Side-chain swaps in an antibody Fv designed against a Spirosoma protein

The target was the viral A-type inclusion protein from Spirosoma, possibly a single domain of it: MKLTRNTLFSLSLLVAVSFACGSKKEDAKTEETATTADPVKQLEEQVMAQHDSSMNLMGDIAKLKKQVNAKAAGAATGKVLVDSLTTADDAMMNWMNQYNGDTLGKLDQAKALEYLNSQKKSIDAVQMRMKKSIADASQYVK

The starting Fv, with heavy and light chains each numbered sequentially: VH: EVQLVESGGGLVQPGGSLRLSCAASGFTIRDKRMHWVRQAPGKGLEWVGWIITDISGTDYADSVKGRFTISADTSKNTAYLQMNSLRAEDTAVYYCARLDPRSAYWGQGTLVTVSS VL: DIQMTQSPSSLSASVGDRVTITCRASQDVYKQLAWYQQKPGKAPKLLIYSASSLQSGVPSRFSGSGSGTDFTLTISSLQPEDFATYYCQQNFFSPRTFGQGTKVEIK

Predicted complex (target, then binder):
């Protein structure tokens, strides 16, 4: 239960503000001035945006598990769908449990970007699994 | 700039039908959860339903289930609310909204009046 | 469905007062809780997302707190422009339910 990592969530807001300030005046001139935004903070914002959108899907998983169980009444098709939803939920919980914002504070820029890129790829895969499980279950309960 | 513009509201008799449109600009709606929310005169906000096109997902409030249908045309970047079997209690301002975990975007609303 | 219960339904306060509005969810919503301000004739405006995060452009006198089922919106020093109705909304379960609203009147 590492939901207290929402502290990194608040830091992501500062990245967005910094990026907007860096782009407003200098976008019309040169590429160098457009790149003053902090790339670690930008990537962290992307990772947290994916975390938040995936959290938004967890409630749908919970509802669909109940709906599939009610419609299937123990049939094998229903068990497969519930197992898929459960696996997706577990993948999201596991991702949240292993993500460690304290790691960023101890890394230089190159290693911080490497960590965040790895985490971005991981959360993107988790979200794709969640969306597939939701779509399959949604079709069944229609 | 993200914008949502509702249209299609008006006066309709009980039992009638009406289709609302929500034209989106500044983003593509395909992977966004698009909501309809209504507010009866002098009352609070009531969630109506949502659609996410890329997972073929919809959901509806019990008060409208079976009568209202939410759809989208991603080629026109537009969501729709088809309202059938309208009742007096469906009289409200209808908002289209994109309600993300960290942000929210609302249209101006369109008034639907169901009256004899 | 998740019920969202706000308290109080209405209140009157003076400019400069500290105002507290509470919102209780019928079950854990995992901090997926938004606070909206709505003025007459206008669409709702997002103030707070994820229970405690202040939306860009919202004055710092607004703050949110809480987790699990119990949430609070605080206005630290009420201003004349804060006359409005305030709604909480859970953004975790479907349907995405709103509280009944709290009307804040300035006296």
């Amino acid at each position: 239960m590492k939901l207290t990592r929402n502290t990194l969530f608040s830091l992501s807001l500062l990245v967005a503000v910094s990026f907007a300030c860096g782009s407003k005046k200098e976008d019309a001139k040169t590429e160098e001035t457009a790149t003053t935004a902090d790339p670690v903070k930008q990537l962290e914002e992307q990772v947290m945006a994916q975390h938040d959108s995936s959290m938004n899907l967890m409630g749908d998983i919970a509802k669909l598990k109940k709906q599939v169980n009610a419609k299937a009444a123990g049939a094998a098709t229903g068990k497969v769908l519930v197992d898929s939803l459960t696996t997706a939920d577990d993948a999201m919980m596991n991702w949240m449990n292993q993500y460690n914002g304290d790691t960023l504070g101890k890394l230089d820029q190159a290693k911080a970007l490497e960590y965040l890129n790895s985490q971005k790829k991981s959360i993107d895969a988790v979200q794709m699994r969640m969306k597939k499980s939701i779509a399959d279950a949604s079709q069944y309960v229609k | 700039e993200v914008q949502l513009v509702e249209s299609g509201g008006g006066l309709v008799q009980p039992g009638g039908s009406l289709r609302l449109s929500c034209a989106a600009s500044g983003f593509t709606i395909r992977d966004k959860r698009m909501h309809w929310v209504r507010q009866a005169p002098g009352k609070g906000l009531e969630w109506v339903g949502w659609i996410i096109t890329d997972i073929s997902g919809t959901d509806y409030a019990d008060s409208v289930k079976g009568r209202f249908t939410i759809s989208a045309d991603t080629s026109k970047n537009t969501a729709y609310l088809q309202m059938n079997s309208l009742r007096a209690e469906d009289t409200a301002v209808y908002y289209c909204a994109r309600l993300d975990p960290r942000s929210a975007y609302w249209g101006q609303g369109t008034l639907v009046t169901v009256s004899s | 469905d998740i019920q969202m219960t706000q308290s109080p339904s209405s209140l009157s306060a003076s400019v400069g007062d500290r105002v507290t509005i509470t919102c209780r969810a019928s079950q854990d919503v995992y901090k997926q809780l938004a606070w909206y301000q709505q003025k007459p004739g206008k669409a709702p405006k997002l103030l707070i997302y994820s229970a405690s995060s202040l939306q860009s452009g919202v004055p710092s006198r607004f703050s949110g707190s809480g987790s699990g089922t119990d949430f609070t919106l605080t206005i630290s020093s009420l201003q004349p422009e804060d006359f409005a109705t305030y709604y909480c909304q859970q953004n975790f379960f479907s349907p995405r339910t709103f509280g009944q609203g709290t009307k804040v009147e300035i006296k």

All structures and outcomes described here are computed predictions, and none has been checked by experiment.

The first variant swapped light Tyr49 to Ile and light Arg96 to Leu. Tyr49, in the framework, had no consistent target contact, while Arg96 in CDR-L3 hydrogen-bonded to target Asn56, including its backbone. The variant ranked far worse than the starting design, which remained the reference. It could not be placed reliably on the target. Leucine cannot donate arginine's hydrogen bonds, a plausible cause, although the two swaps were not separated.

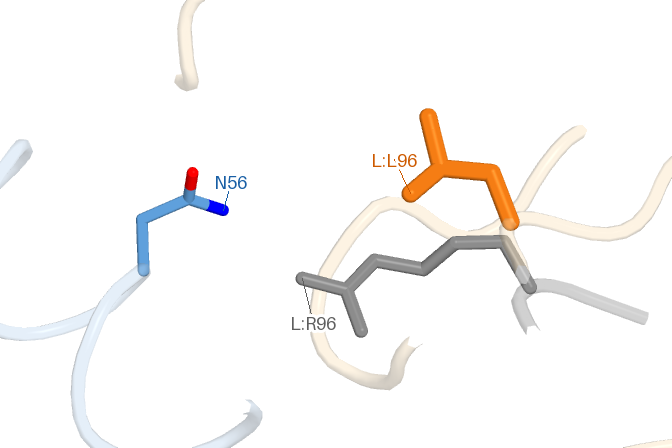
Light Arg96 to Leu beside target Asn56, with the old side chain in gray, the new one in orange and target residues in blue. Throughout, dashed lines are the polar contacts of just the one model drawn; some don't hold up in repeat predictions, and the text doesn't count them.

Heavy Ile55 in CDR-H2, which lay against target Lys131, was swapped to Leu. This ranked far worse, with no dependable binding arrangement predicted. The swap only moves a branch point along the side chain, and the contacts did not explain so large an effect.

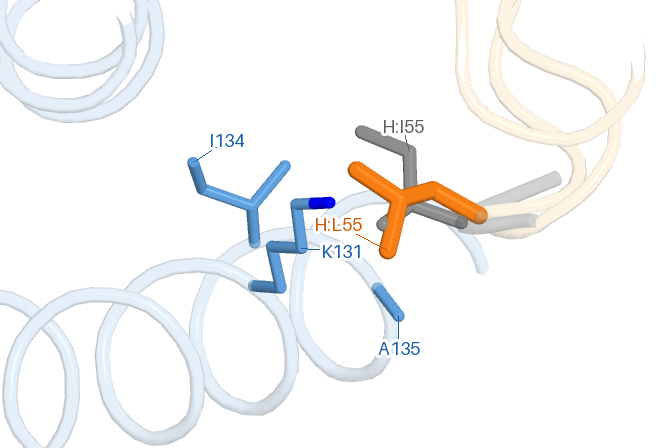
Heavy Ile55 to Leu, overlaid on the reference pose, with target Lys131, Ile134 and Ala135.

Light Pro95 to Met changed a CDR-L3 residue that only grazed target Lys63. The result was a far worse ranking and an uncertain placement. Proline restricts the backbone, so it may have held the loop in shape for its contacting neighbours.

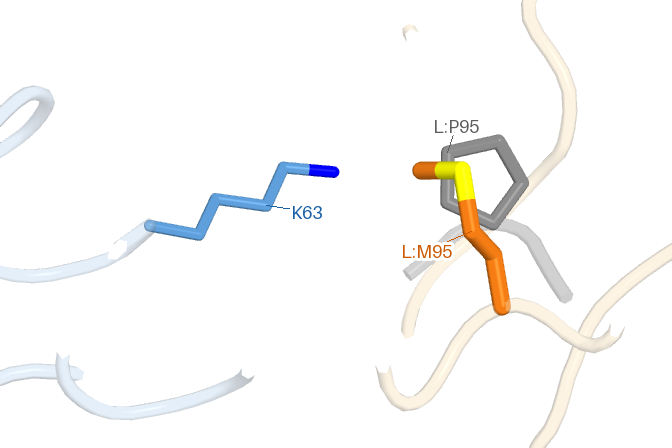
Light Pro95 to Met, overlaid on the reference pose, with target Lys63.

In the same loop, light Phe92 rested on target Met58 and Gly59 and was swapped to His. The variant ranked worse and had no well-defined position on the target. A methionine beside a glycine offers a largely nonpolar patch of helix, which probably suited a phenyl ring better than a smaller, polar imidazole.

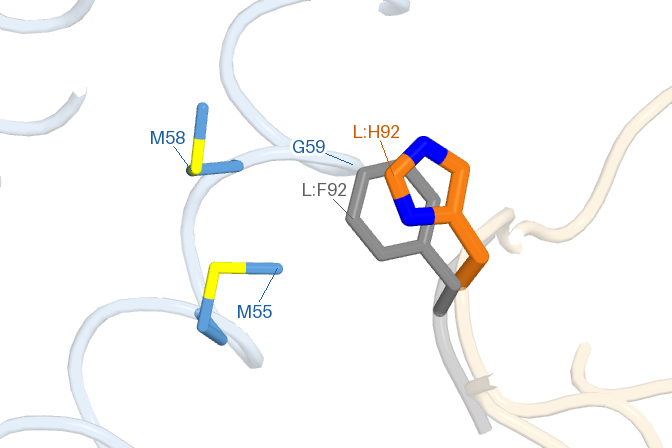
Light Phe92 to His, overlaid on the reference pose, with target Met55, Met58 and Gly59.

Heavy Arg33 to Pro was combined with heavy Asp59 to Glu. Arg33 in CDR-H1 hydrogen-bonded to target Asn56 and formed a salt bridge with Asp60, while Asp59 in CDR-H2 paired with target Lys63. Together the swaps ranked far worse, leaving the complex unresolved. Proline removes both the charge and the hydrogen-bond donors, making it the likelier cause, but the longer reach of glutamate could also have contributed.

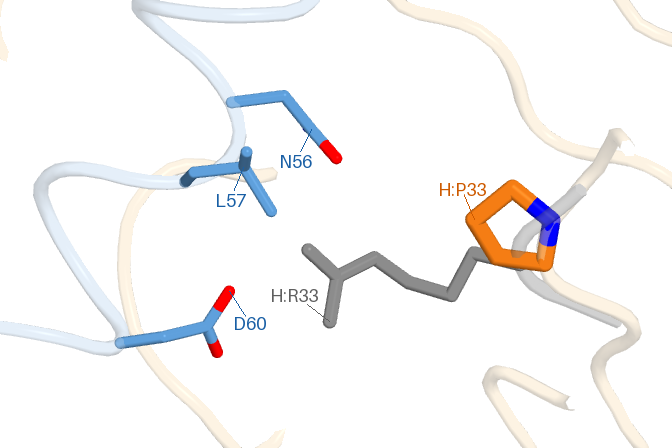
Heavy Arg33 to Pro, overlaid on the reference pose, with target Asn56, Leu57 and Asp60.

Heavy Ile52, a CDR-H2 residue with no stable target contact, was swapped to Phe. This variant ranked better and became the reference. The ring brushed target Leu57 and Lys131, the Fv moved on the target, and heavy Arg33 and light Arg96 lost their hydrogen bonds to the Asn56 backbone. Such faint new contacts suggested that the gain came mostly from how the bulkier residue reseated the Fv.

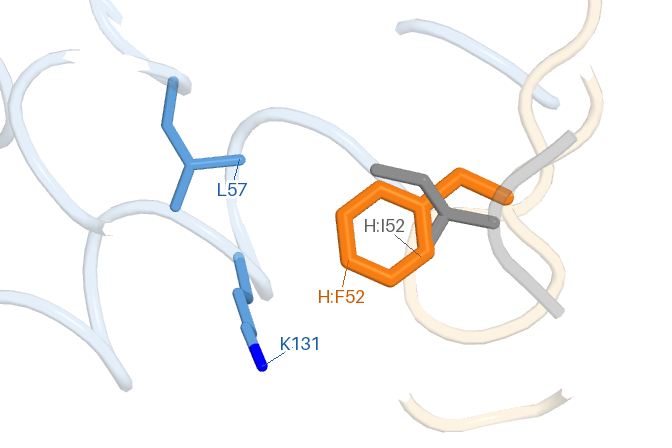
Heavy Ile52 to Phe with target Leu57 and Lys131.

Light Lys31 in CDR-L1, which leaned on target Phe9, was swapped to Tyr. The ranking was essentially unchanged, and the swap was not kept. Tyrosine retained Phe9 and added Ser10, but this extra contact near the target's N terminus apparently brought little.

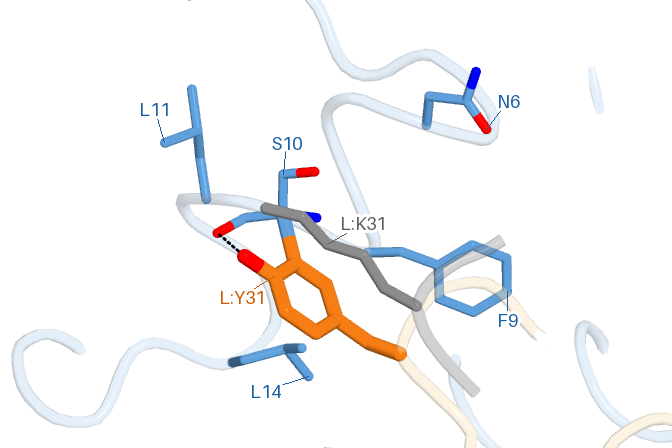
Light Lys31 to Tyr with target residues including Phe9 and Ser10.

The adjacent light Gln32, in loose contact with target Phe9, Asp52, Met55 and Asn56, was swapped to Met. It ranked worse. Methionine sat more closely against Phe9, Met55 and Asn56 but no longer reached Asp52. With Lys31 still beside it, the closer packing may not have made up for losing a polar group near that acid.

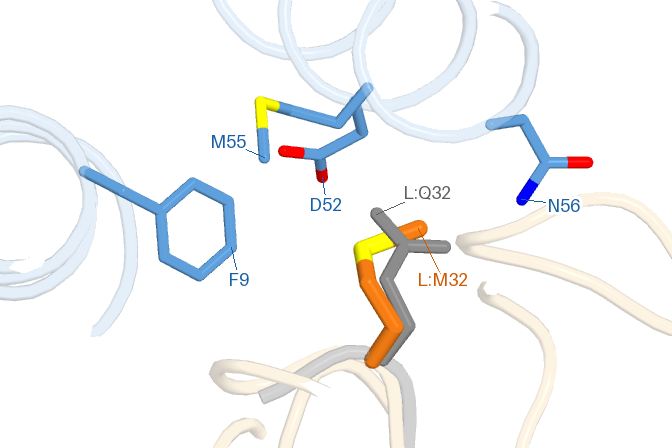
Light Gln32 to Met, with the reference overlaid on the new pose, near target Phe9, Asp52, Met55 and Asn56.

Another variant paired heavy Arg33 to His with light Lys31 to Tyr. In the reference, Arg33 formed the salt bridge to target Asp60 and Lys31 touched Phe9. A far worse ranking followed, and no reliable complex emerged. Because Tyr31 alone had been neutral, the loss pointed to His33, which is shorter than arginine and mostly uncharged, and so a poor partner for Asp60.

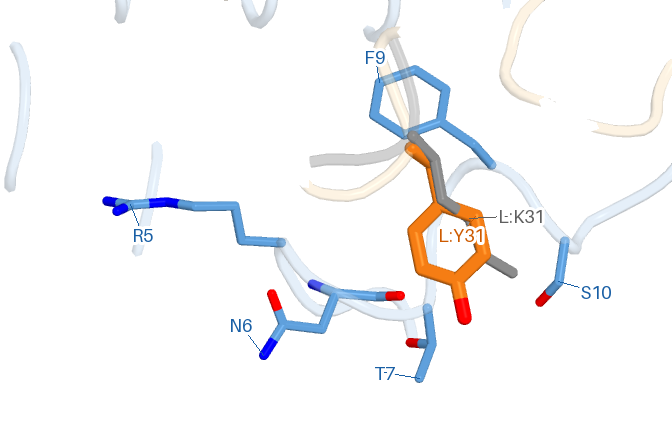
Light Lys31 to Tyr, overlaid on the reference pose, with target residues including Asn6, Phe9 and Ser10.

Heavy Gly57 in CDR-H2, at the edge of contact with target Ser138, was swapped to Leu. The variant ranked worse. Leucine pressed against target Asp60, and the Fv changed position. A nonpolar group may have been unwelcome beside the acid that paired with heavy Arg33, or the loop may have needed glycine's backbone freedom.

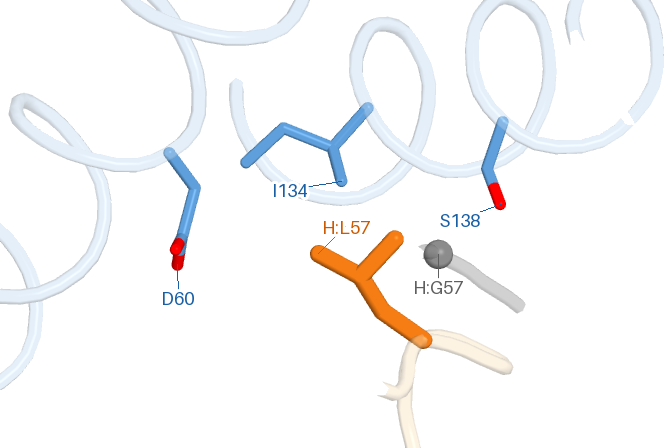
Heavy Gly57 to Leu with target Asp60, Ile134 and Ser138.

Heavy Ser56 to Leu altered the neighbouring residue, which lay against target Gln139 and hydrogen-bonded through its backbone to Lys142. This swap ranked far worse. Leucine kept only a marginal contact with Lys142, and the Fv was displaced. Heavy Arg33 regained its bond to the backbone of target Asn56, but light Asn91 lost its backbone bond to that residue. The polar end of the target helix probably had little room for a large hydrophobic side chain.

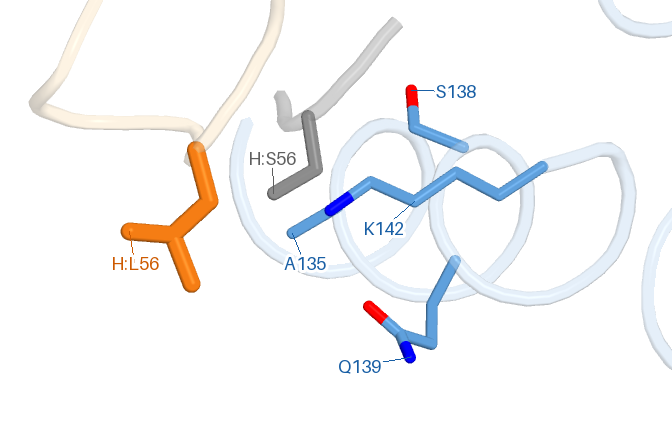
Heavy Ser56 to Leu with target Ala135, Ser138, Gln139 and Lys142.

Heavy Ile55 to Leu was tried again, now alongside Phe52, where the isoleucine contacted target Leu57, Lys131 and Ile134. It ranked about level with the reference and was not adopted. Leucine kept Lys131 and Ile134 and made a backbone hydrogen bond to Ser138, while heavy Asp54 lost its salt bridge to Lys131. These changes may have cancelled out. Tolerance for leucine thus appeared to depend on how the loop was seated.

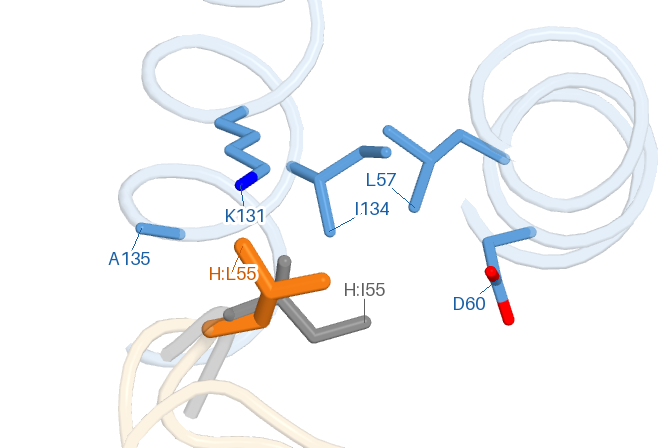
Heavy Ile55 to Leu with target residues including Leu57, Lys131 and Ile134.

Light Lys31 to Tyr and light Gln32 to Met were then made together. Lys31 touched target Phe9, and Gln32 skimmed Phe9, Asp52, Met55 and Asn56. The pair ranked better, and both swaps entered the reference. Tyr31 now lay against Phe9, His51 and Met55 and hydrogen-bonded to Asp52, while Met32 rested on Met55. Light Arg96 lost its remaining bond to Asn56. Neither swap had helped alone, so they seemed to cooperate, with tyrosine supplying a polar partner for Asp52 and methionine a nonpolar one for Met55.

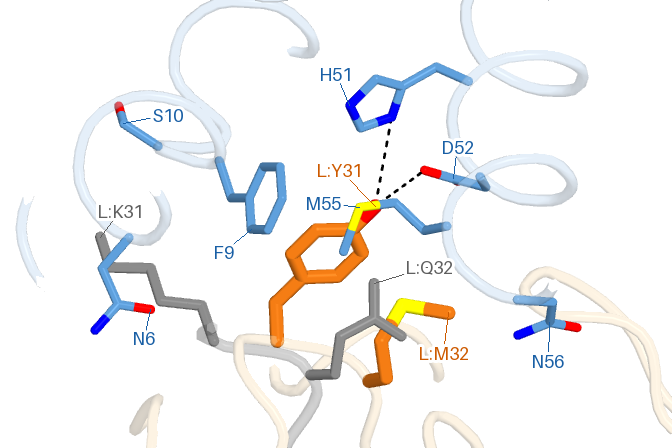
Light Lys31 to Tyr and Gln32 to Met with target residues including Phe9, His51, Asp52 and Met55.

In CDR-H3, heavy Pro101 sat against target Asp52 and Asn56 and was swapped to Ala. The ranking was better, and this variant became the reference. Alanine kept only the Asp52 contact, and the Fv settled differently. Heavy Arg102 gained a hydrogen bond to the backbone of target Glu45, and light Tyr31 left Phe9. Removing the proline ring may have freed the loop to lay Arg102 along the helix.

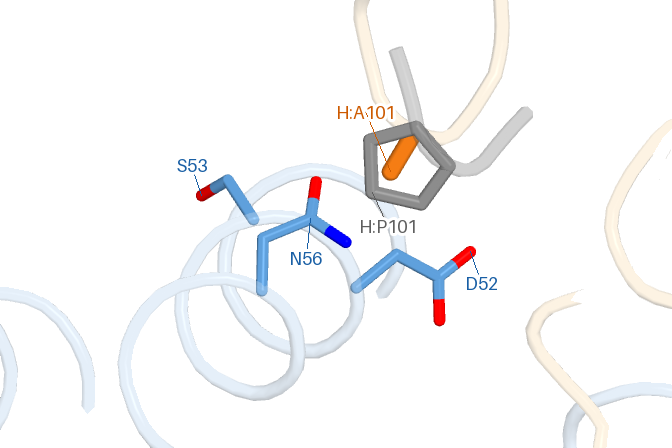
Heavy Pro101 to Ala with target Asp52, Ser53 and Asn56.

Heavy Ser56 to Gly was combined with heavy Gly57 to Leu. Ser56 touched and hydrogen-bonded to target Gln139, with a backbone bond to Lys142, and Gly57 lay just within reach of Ser138. This combination ranked worse. Gly56 made backbone bonds to Ser138 and Lys142 but lost Gln139, and Leu57 met Asp60 and Ile134. Heavy Arg102 also lost its bond to Glu45, and light Met32 its contact with Asn56. Leu57 had been unfavourable before, so the cost of removing the serine hydroxyl could not be isolated.

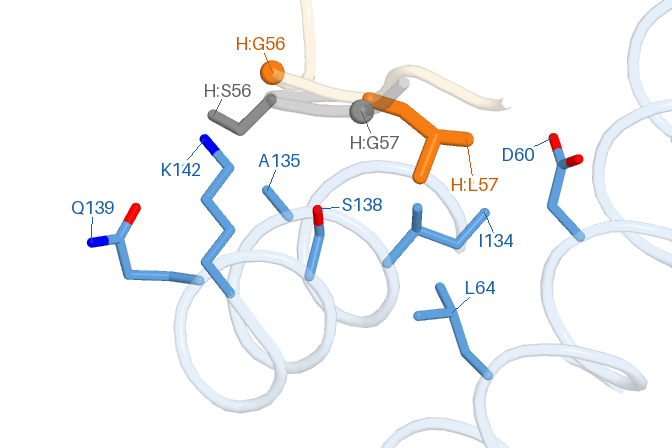
Heavy Ser56 to Gly and Gly57 to Leu with target residues including Asp60, Ile134, Ser138, Gln139 and Lys142.

Heavy Ile55 to Thr was made with heavy Arg102 to Tyr. Ile55 contacted target Lys131 and Ile134, with a backbone bond to Ser138. Arg102 ran along Met48, Ala49 and Asp52, forming a salt bridge with Asp52 and a hydrogen bond to the Glu45 backbone. The variant ranked far worse, and its position on the target was indeterminate. Threonine offers less nonpolar surface and tyrosine lacks the positive charge, so either swap could have been responsible.

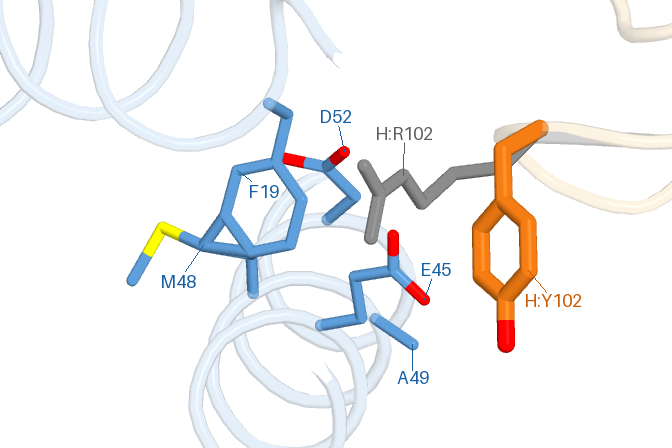
Heavy Arg102 to Tyr, overlaid on the reference pose, with target residues including Glu45, Met48, Ala49 and Asp52.

Light Ser94 in CDR-L3, whose backbone hydrogen-bonded to target Lys63, was swapped to Thr. It ranked far worse. Threonine still touched Lys63, but the hydrogen bond was gone and the Fv had moved. The added methyl group probably crowded the lysine or altered the local backbone geometry.

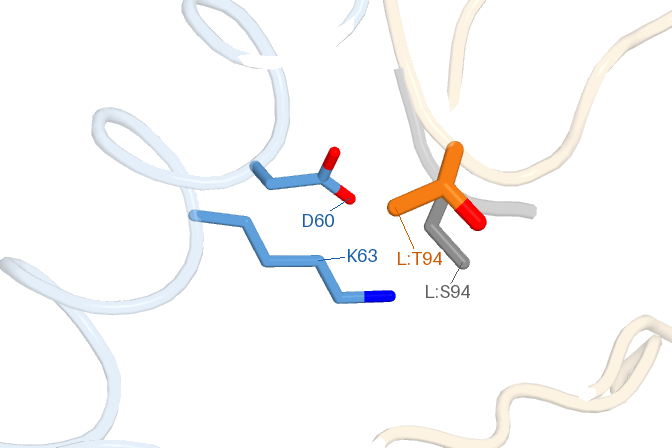
Light Ser94 to Thr with target Asp60 and Lys63.

The best design overall carried heavy Ile52 to Phe, heavy Pro101 to Ala, light Lys31 to Tyr and light Gln32 to Met. It ranked far better than the start, and its interface was predicted with confidence.

Its sequence was: VH: EVQLVESGGGLVQPGGSLRLSCAASGFTIRDKRMHWVRQAPGKGLEWVGWIFTDISGTDYADSVKGRFTISADTSKNTAYLQMNSLRAEDTAVYYCARLDARSAYWGQGTLVTVSS VL: DIQMTQSPSSLSASVGDRVTITCRASQDVYYMLAWYQQKPGKAPKLLIYSASSLQSGVPSRFSGSGSGTDFTLTISSLQPEDFATYYCQQNFFSPRTFGQGTKVEIK

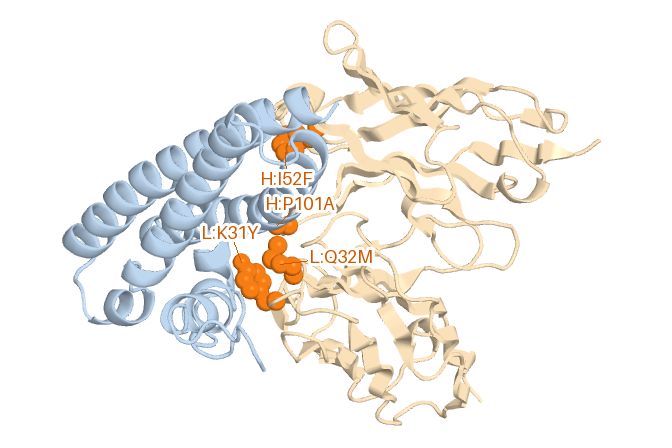
The final complex, with the target in pale blue, the Fv in pale orange and side chains that differ from the start as orange spheres.

The predictions favoured a binder spanning the target's helical stretches from Glu45 to Lys63 and from Lys131 to Gln139, with complementary charges on both. Heavy Arg102 and Arg33 paired with target Asp52 and Asp60, and heavy Asp59 and Asp54 with target Lys63 and Lys131. Nonpolar contact came from light Phe92 on Met58 and Gly59, heavy Ile55 on Lys131 and Ile134, and light Tyr31 and Met32 on Met55. These last two helped only as a pair, with the tyrosine also hydrogen-bonding to His51 and Asp52. Backbone bonds from light Asn91 to Asn56 and light Ser94 to Lys63 further secured the modelled interface.

The predictions also favoured an aromatic ring at heavy 52 and alanine over proline at heavy 101, both apparently for their effect on seating, along with serine at heavy 56, glycine at heavy 57 and proline at light 95. They argued against replacing the interface arginines, although those were only changed alongside other swaps. They also disfavoured leucine at heavy 56 or 57, a polar ring at light 92 and even one extra methyl group at light 94.